User: What surface does this nanobody cover on its target, a phage-related protein?

Target: MKMPKPVEFRGSALDDLRSFPSDARREAGHQIDQVQNGHEPADWKPMPTVGKGVREIRIRDAGDAFRVIYVAKLGDTVYILHCFQKKTQKTAKGDLHLAEQRYRDLLKELGR

Starting nanobody: EVQLVESGGGLVQAGGSLRLSCVASGISSFSKVVAWYRQPPGNERDWVATISGSRTFYADSVKGRFTVSRDNAKNTLYLQMNSLEPEDTATYYCWDEEYDIWGQGTLVTVSS

A model of the two together, with the target as the first chain:
């Protein structure tokens, strides 16, 4: 029986996830749990502008769009880089920069 | 051991087409998620396309012109490149997410 990967929230990502409306937060938790168990999220896309292997989980709640940016192939841990509400069709530059900064910091910490 | 080898690069005039191949050896099949990247001369490696099972994703700069596909029986990843522009000039690399390995690259030069 395979054990699920541990999860680590970088920077303020856990607090940001906790600020989602309750249904969006529950769905995000479910999707993160799927990733920890080696499954793909239900709705995701690659986020290569943040880094290789980085993905975005896409969640809709009551007409609003929420995103969880993560990477799971840097070792035995699922790293949650950034969680945010998408306010426009295009991801804001600030959200991309924050996720990218956290990804670079993570690579330094892991010696990669 | 797992190795990726790209081929199919060459010199082509603008407006032309090329098909790149990436063959994996040392494994029975590519990982579910594999991608093409490219590195223009003097620049950083940029994402081009990703395939995950039957789902495909493309950089905006290549949408509608490039098609990623795979042939599991031949353990081969393809990139069909149409309507090539000089800005597509780069060394093209394939990447396997699970093994986190790159090929050696294949050079594509698009002349005006």
């Amino acid at each position: 029986m395979k054990m699920p990967k541990p999860v680590e929230f970088r920077g303020s990502a856990l607090d940001d996830l906790r600020s989602f409306p309750s249904d969006a937060r529950r769905e995000a938790g479910h999707q993160i749990d799927q990733v920890q168990n080696g499954h793909e999220p239900a709705d995701w896309k690659p986020m290569p502008t943040v880094g290789k292997g980085v993905r975005e989980i896409r969640i809709r709640d009551a007409g609003d769009a929420f995103r969880v940016i993560y990477v799971a192939k840097l070792g035995d841990t699922v790293y949650i880089l950034h969680c945010f509400q998408k306010k426009t069709q295009k991801t804001a530059k600030g959200d991309l920069h924050l996720a990218e900064q956290r990804y670079r910091d993570l690579l330094k910490e892991l010696g990669r | 051991e797992v190795q990726l080898v790209e081929s199919g690069g060459g010199l082509v005039q603008a407006g032309g087409s090329l098909r790149l191949s990436c063959v994996a050896s040392g494994i029975s099949s590519f990982s579910k998620v594999v991608a093409w990247y490219r590195q223009p001369p003097g620049n950083e490696r940029d994402w081009v396309a990703t395939i995950s099972g039957s789902r495909t994703f493309y950089a905006d700069s290549v949408k509608g012109r490039f098609t990623v596909s795979r042939d599991n029986a031949k353990n081969t990843l393809y990139l069909q490149m149409n309507s090539l522009e000089p800005e597509d000039t780069a060394t093209y690399y394939c990447w396997d997410e699970e093994y986190d390995i790159w090929g050696q690259g294949t050079l594509v030069t698009v002349s005006s």

Advisor: Numbering each chain sequentially, it covers the target's Trp44, Lys45, Pro46 and Pro48, along with the charged Glu40, Lys52, Arg55 and Lys73. All structures and outcomes here come from comparing computed models, and none is measured.

User: Assume the binder has glutamate in place of Ser52 and valine in place of Arg55. Is binding predicted to drop?

Advisor: Yes, sharply, with no reliable pose. Ser52 hydrogen-bonds to target Glu40, which might repel a glutamate, and valine cannot replicate Arg55's bond to the target's Trp44 backbone.

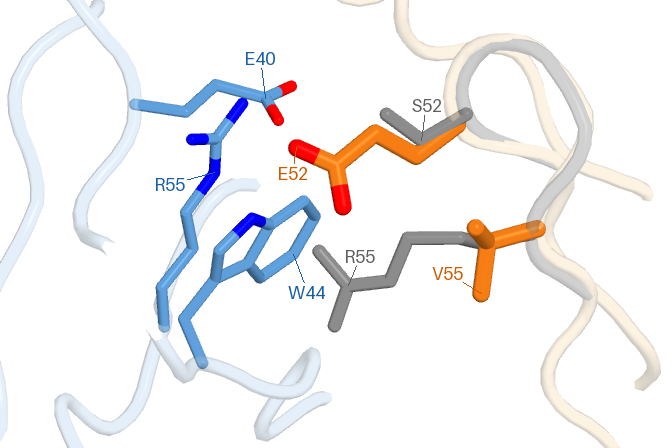
Glu52 and Val55 overlaid on the parent's pose near target Glu40 and Trp44, with old side chains gray, new ones orange and target residues blue. The close-ups each come from a single predicted structure, whose polar contacts are dashed; the description keeps to bonds found in a majority of the models.

User: Do glutamine in place of Glu97 and tryptophan in place of Asp100 hurt binding?

Advisor: Yes, badly, in the prediction, and the pose becomes uncertain. These CDR3 acids pair with target Arg55 and Lys52 respectively, and neutral replacements cannot form those salt bridges.

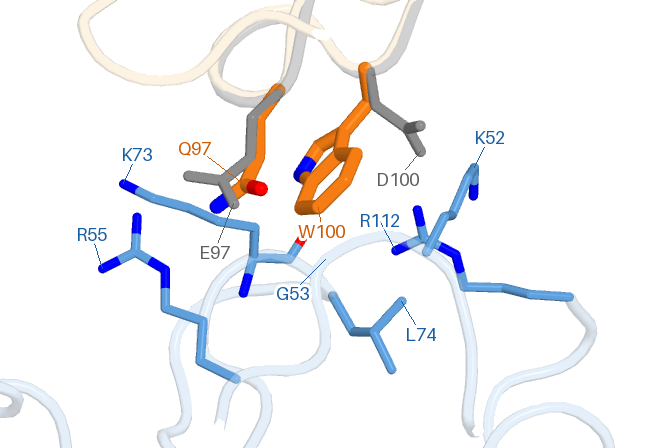
Gln97 and Trp100 overlaid near target Lys52, Arg55 and Lys73.

User: Does the candidate with proline in place of Arg55 and aspartate in place of Phe57 lose affinity?

Advisor: No, predicted affinity holds, in a shifted pose. Pro55 makes no lasting contact. Asp57 gives up phenylalanine's packing against target Lys45 and Pro46 and sits near the like-charged Asp43, but bonds to the Trp44 backbone. New contacts from binder Tyr37 may offset the losses.

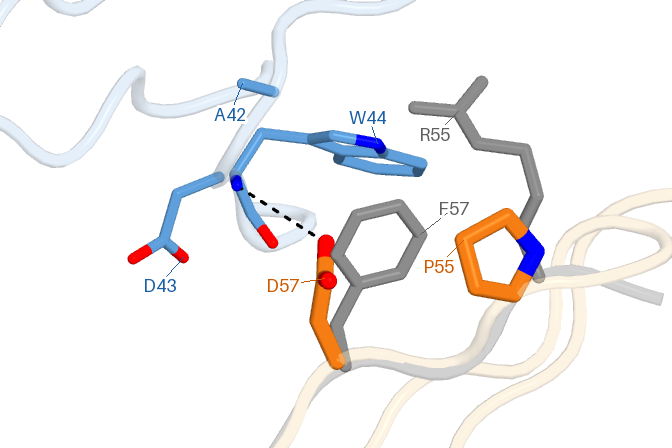
Pro55 and Asp57 near target Asp43 and Trp44, with the parent overlaid.

User: Do glycine in place of Ser52 and methionine in place of Glu98 improve binding, or are they a liability?

Advisor: Neither; they are predicted to be neutral. The hydrogen bond to target Glu40 and the salt bridge to target Lys73 both go, as does binder Lys32's bridge to Glu40. Binder Arg55 gains one with target Asp43, perhaps compensating.

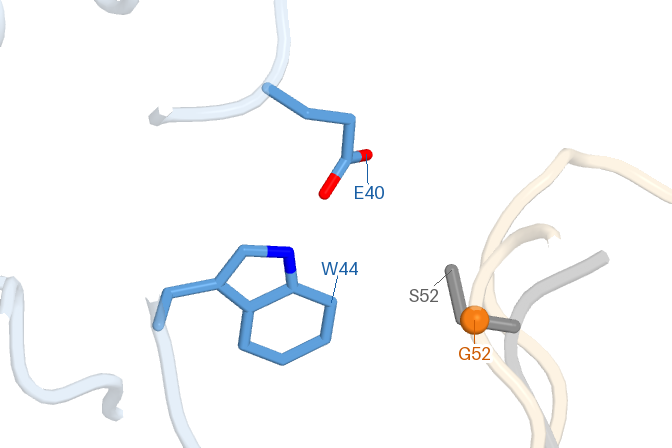
Gly52 near target Glu40 and Trp44.

User: Would tyrosine in place of Lys32 and glutamine in place of Arg55 be preferred over the parent?

Advisor: No, the parent is predicted to bind far better, and this candidate has no dependable pose. Tyrosine cannot form Lys32's salt bridge from CDR1 to target Glu40, and Arg55's contact with target Trp44 is also at stake.

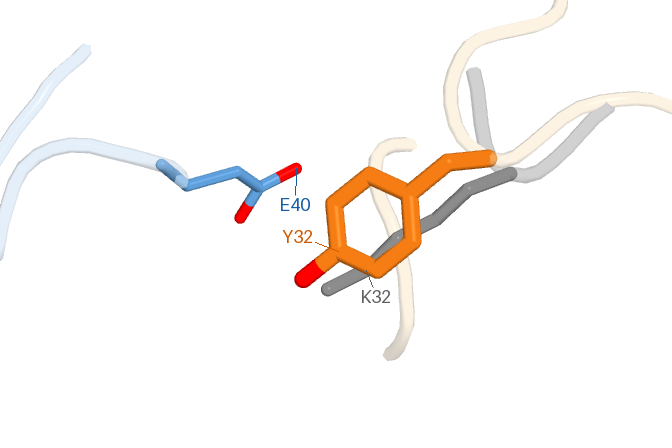
Tyr32 overlaid near target Glu40.

User: Is binding lost with tryptophan in place of both Arg55 and Glu97?

Advisor: Yes, predicted binding falls steeply, with no settled pose. Large rings replace a contact with target Trp44 and a salt bridge to target Arg55, so either bulk or lost charge could be responsible.

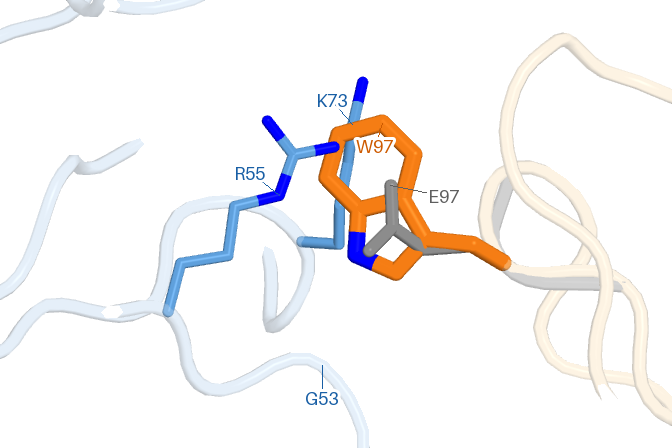
Trp97 overlaid near target Gly53, Arg55 and Lys73.

User: Assume tryptophan in place of Val33 and valine in place of Phe57. Is binding predicted to drop?

Advisor: Yes, greatly, and the model cannot place the binder reliably. Val33 only grazes target Glu40, Trp44 and Arg55, but tryptophan may not fit there. Valine also offers less surface to target Lys45 and Pro46.

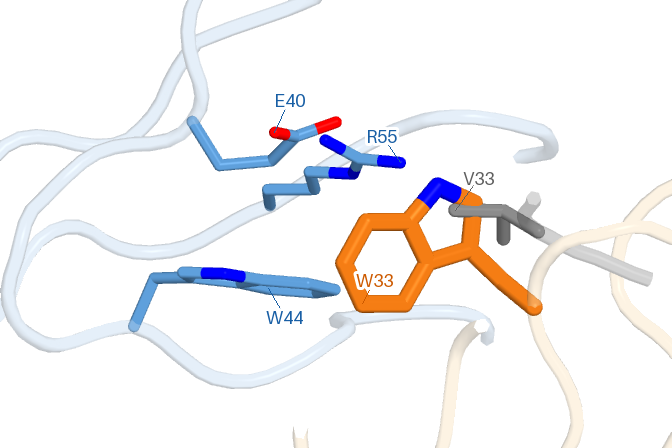
Trp33 near target Glu40, Trp44 and Arg55.

User: Do phenylalanine in place of Arg55 and lysine in place of Glu97 hurt binding?

Advisor: Yes, predicted binding suffers heavily, and the pose is doubtful. Lys97 would face target Arg55 and Lys73, plausibly turning attraction into repulsion, while Phe55 cannot donate arginine's hydrogen bond.

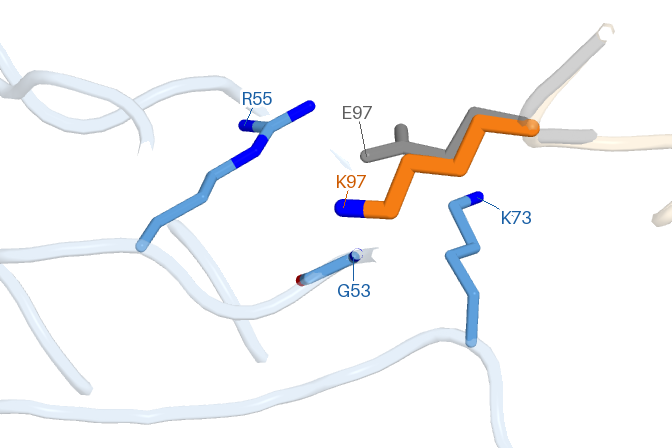
Lys97 overlaid near target Gly53, Arg55 and Lys73.

User: Does the candidate with leucine in place of Phe30 and glutamine in place of Arg55 lose affinity?

Advisor: No, it gains a great deal of predicted affinity and becomes the parent. The contacts explain little: neither residue at 30 keeps hold of the target, and Gln55 gives up the Trp44 bond and merely brushes target Lys45. Nearby, binder Lys32, Trp47 and Ser52 gain packing against target Trp44, Thr49 and Pro46 respectively. Since Gln55 is acceptable here, Tyr32 looks the likelier problem in their earlier pairing.

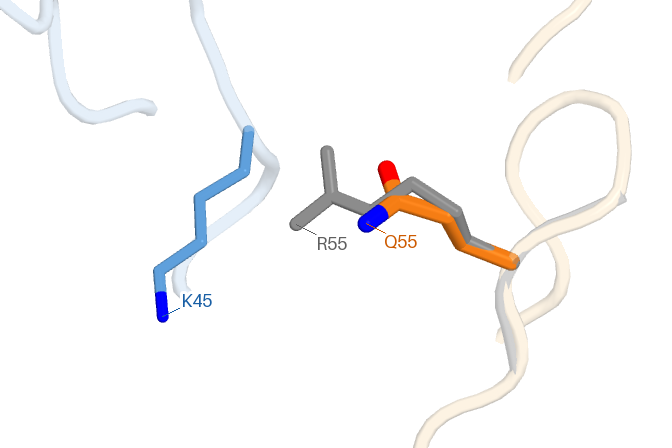
Gln55 near target Lys45, with the previous parent overlaid.

User: Do tyrosine in place of Ser52 and aspartate in place of Glu98 improve binding, or are they a liability?

Advisor: They improve predicted binding, and both carry forward. Where serine touches only target Pro46, tyrosine lies against Trp44, Lys45 and Pro46 and hydrogen-bonds to the Trp44 backbone. Asp98 trades a salt bridge with target Lys73 for a backbone hydrogen bond. A ring with a polar tip plausibly suits this patch, though neither mutation is tested alone.

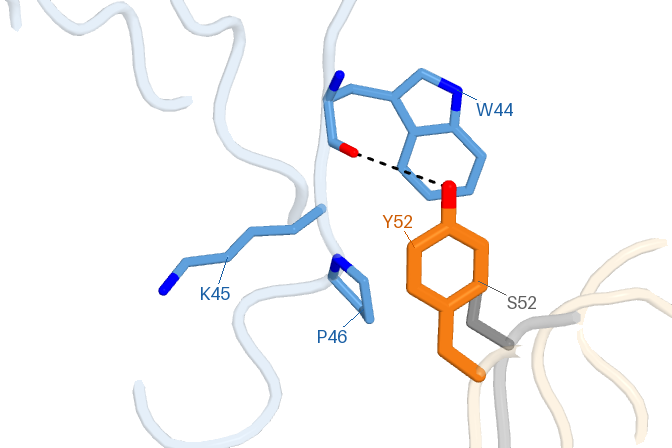
Tyr52 near target Trp44, Lys45 and Pro46.

User: Would leucine in place of Phe57 and glutamate in place of Asp98 be preferred over the parent?

Advisor: No; they are predicted to bind about equally, so the parent stays. Leucine covers target Pro46 and Pro48 as phenylalanine does, suggesting the ring is optional. Glu98 keeps the backbone bond to target Lys73 and adds a salt bridge, with no net gain.

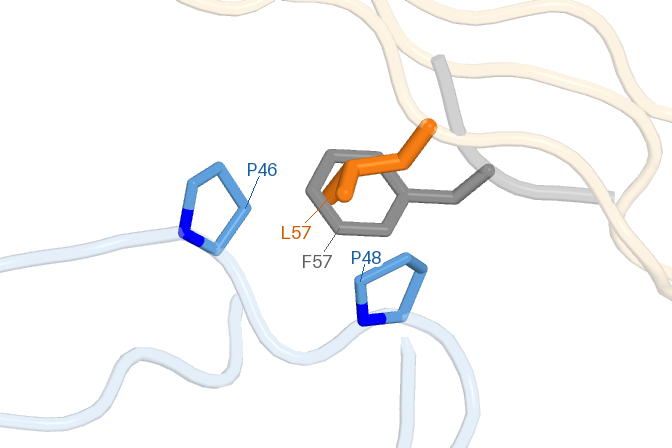
Leu57 near target Pro46 and Pro48.

User: Is binding lost with methionine in place of Tyr52 and tyrosine in place of Glu97?

Advisor: Yes, the predicted loss is large, with no trustworthy pose. Methionine lacks the hydroxyl for bonding to the target's Trp44 backbone, and tyrosine lacks the charge to pair with target Arg55.

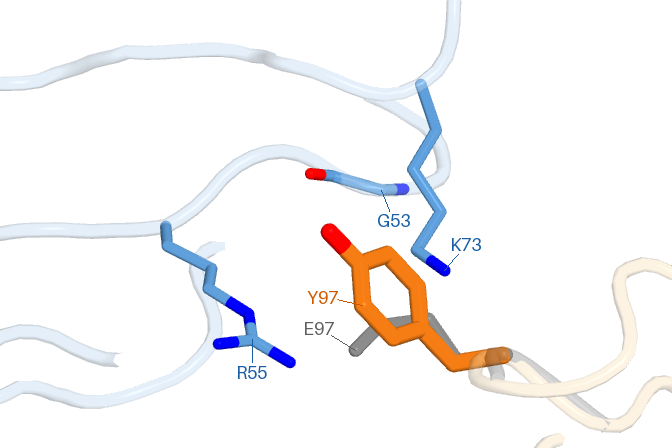
Tyr97 overlaid near target Gly53, Arg55 and Lys73.

User: Assume glutamate in place of Asp98 and leucine in place of Asp100. Is binding predicted to drop?

Advisor: Yes, it drops, and the pose changes. Leu100 touches target Lys52 without aspartate's salt bridge, and Glu98 loses hold of target Lys73. Glu98 is tolerated alongside Leu57, so the missing charge at 100 is the likelier cause.

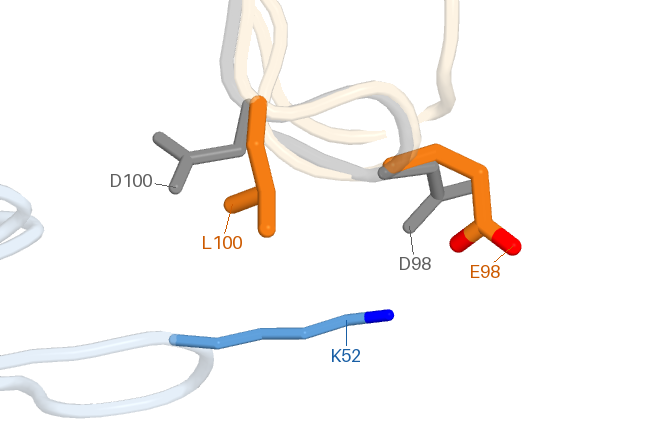
Glu98 and Leu100 with target Lys52, and the parent overlaid.

User: Do arginine in place of Tyr52 and leucine in place of Phe57 hurt binding?

Advisor: Yes, severely in the model, which finds no convincing pose. Leu57 can cover the target's prolines, as seen earlier, so suspicion falls on Arg52, which replaces a well-seated ring with a positive charge beside target Lys45.

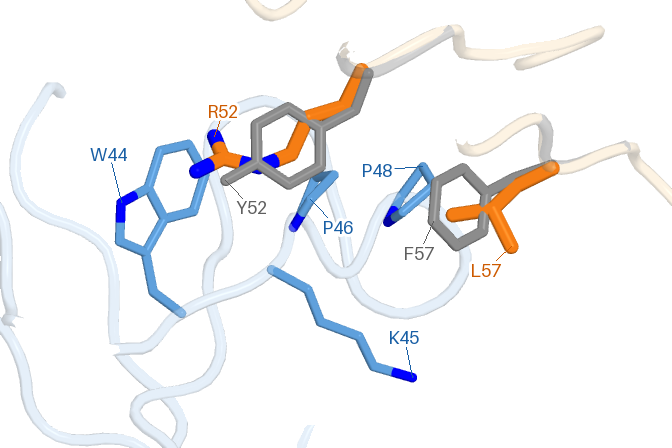
Arg52 and Leu57 overlaid near target Trp44, Lys45, Pro46 and Pro48.

User: Does the candidate with tryptophan in place of Thr50 and threonine in place of Glu97 lose affinity?

Advisor: Yes, predicted affinity plunges, and the pose is unresolved. Thr50 rests against target Pro48, where tryptophan may be too large, and Thr97 forfeits the salt bridge to target Arg55.

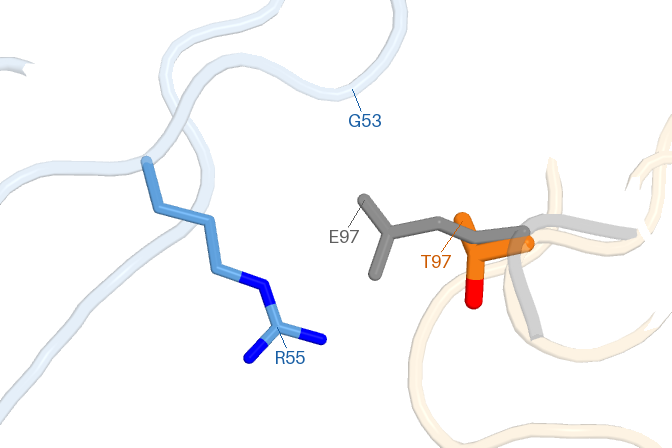
Thr97 overlaid near target Gly53 and Arg55.

User: Do lysine in place of Tyr52 and tyrosine in place of Glu97 improve binding, or are they a liability?

Advisor: They are a major predicted liability, leaving the pose uncertain. The ring against target Trp44 and Pro46 goes together with the acid facing target Arg55, so their effects cannot be separated.

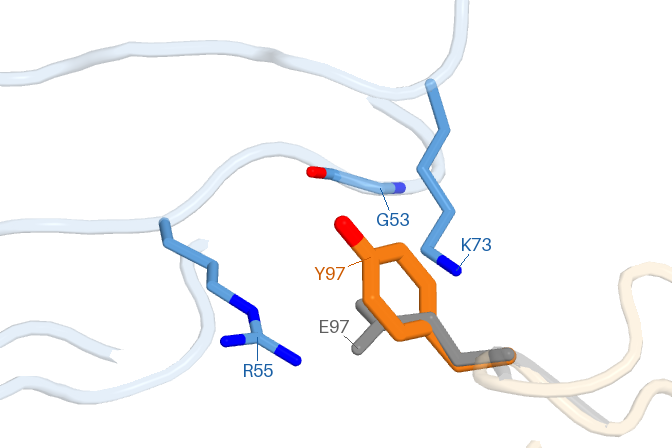
Tyr97 overlaid near target Gly53, Arg55 and Lys73.

User: Would phenylalanine in place of Val33 and proline in place of Trp95 be preferred over the parent?

Advisor: No, the parent is predicted to bind far better, and this candidate lacks a credible pose. Phenylalanine may crowd target Trp44 and Pro46, which Val33 now contacts. Proline removes the ring against target Lys52 and could distort CDR3.

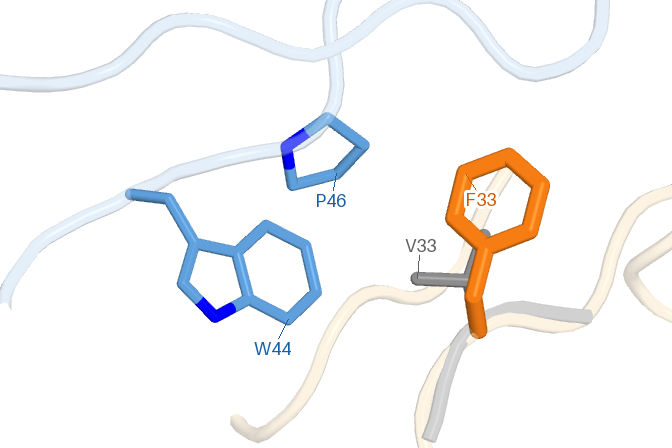
Phe33 overlaid near target Trp44 and Pro46.

User: Which design comes out best?

Advisor: The one carrying Leu30, Tyr52, Gln55 and Asp98. It has a confidently modelled interface and is predicted to bind far better than the start.

Its sequence: EVQLVESGGGLVQAGGSLRLSCVASGISSLSKVVAWYRQPPGNERDWVATIYGSQTFYADSVKGRFTVSRDNAKNTLYLQMNSLEPEDTATYYCWDEDYDIWGQGTLVTVSS

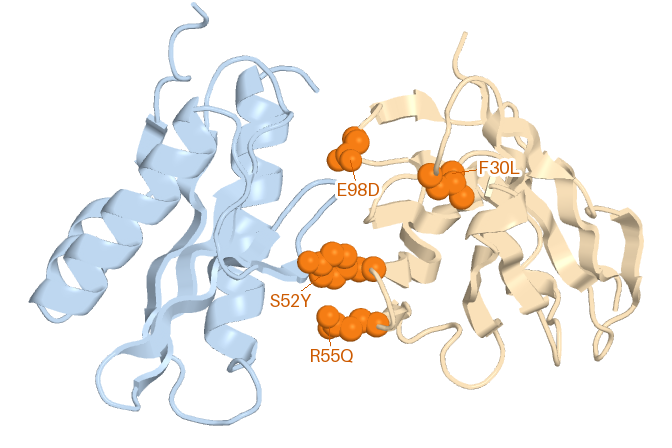
The final complex, with the target pale blue, the binder pale orange and the side chains that differ from the start as orange spheres.

User: What does this target want from a binder?

Advisor: The predictions favor close packing over the target's stretch from Trp44 to Pro48, using the binder's Tyr52, Trp47, compact Val33 and Thr50, and phenylalanine or leucine at 57. Leu30 and Gln55 are favored as a pair, for unclear reasons.

They also favor complementary charges: binder Glu97 facing target Arg55, binder Lys32 facing target Glu40, and binder Asp100 facing target Lys52, which the binder's Tyr37, Trp95 and Trp102 also contact. Binder position 98 is more forgiving.

On the binder, the predictions argue against losing the acids at 97 and 100, putting large rings at 33 or 50, or placing a charge at 52. Every candidate that replaces Glu97 is predicted to fare far worse, but mutations always come in pairs, so each single-position lesson remains an inference.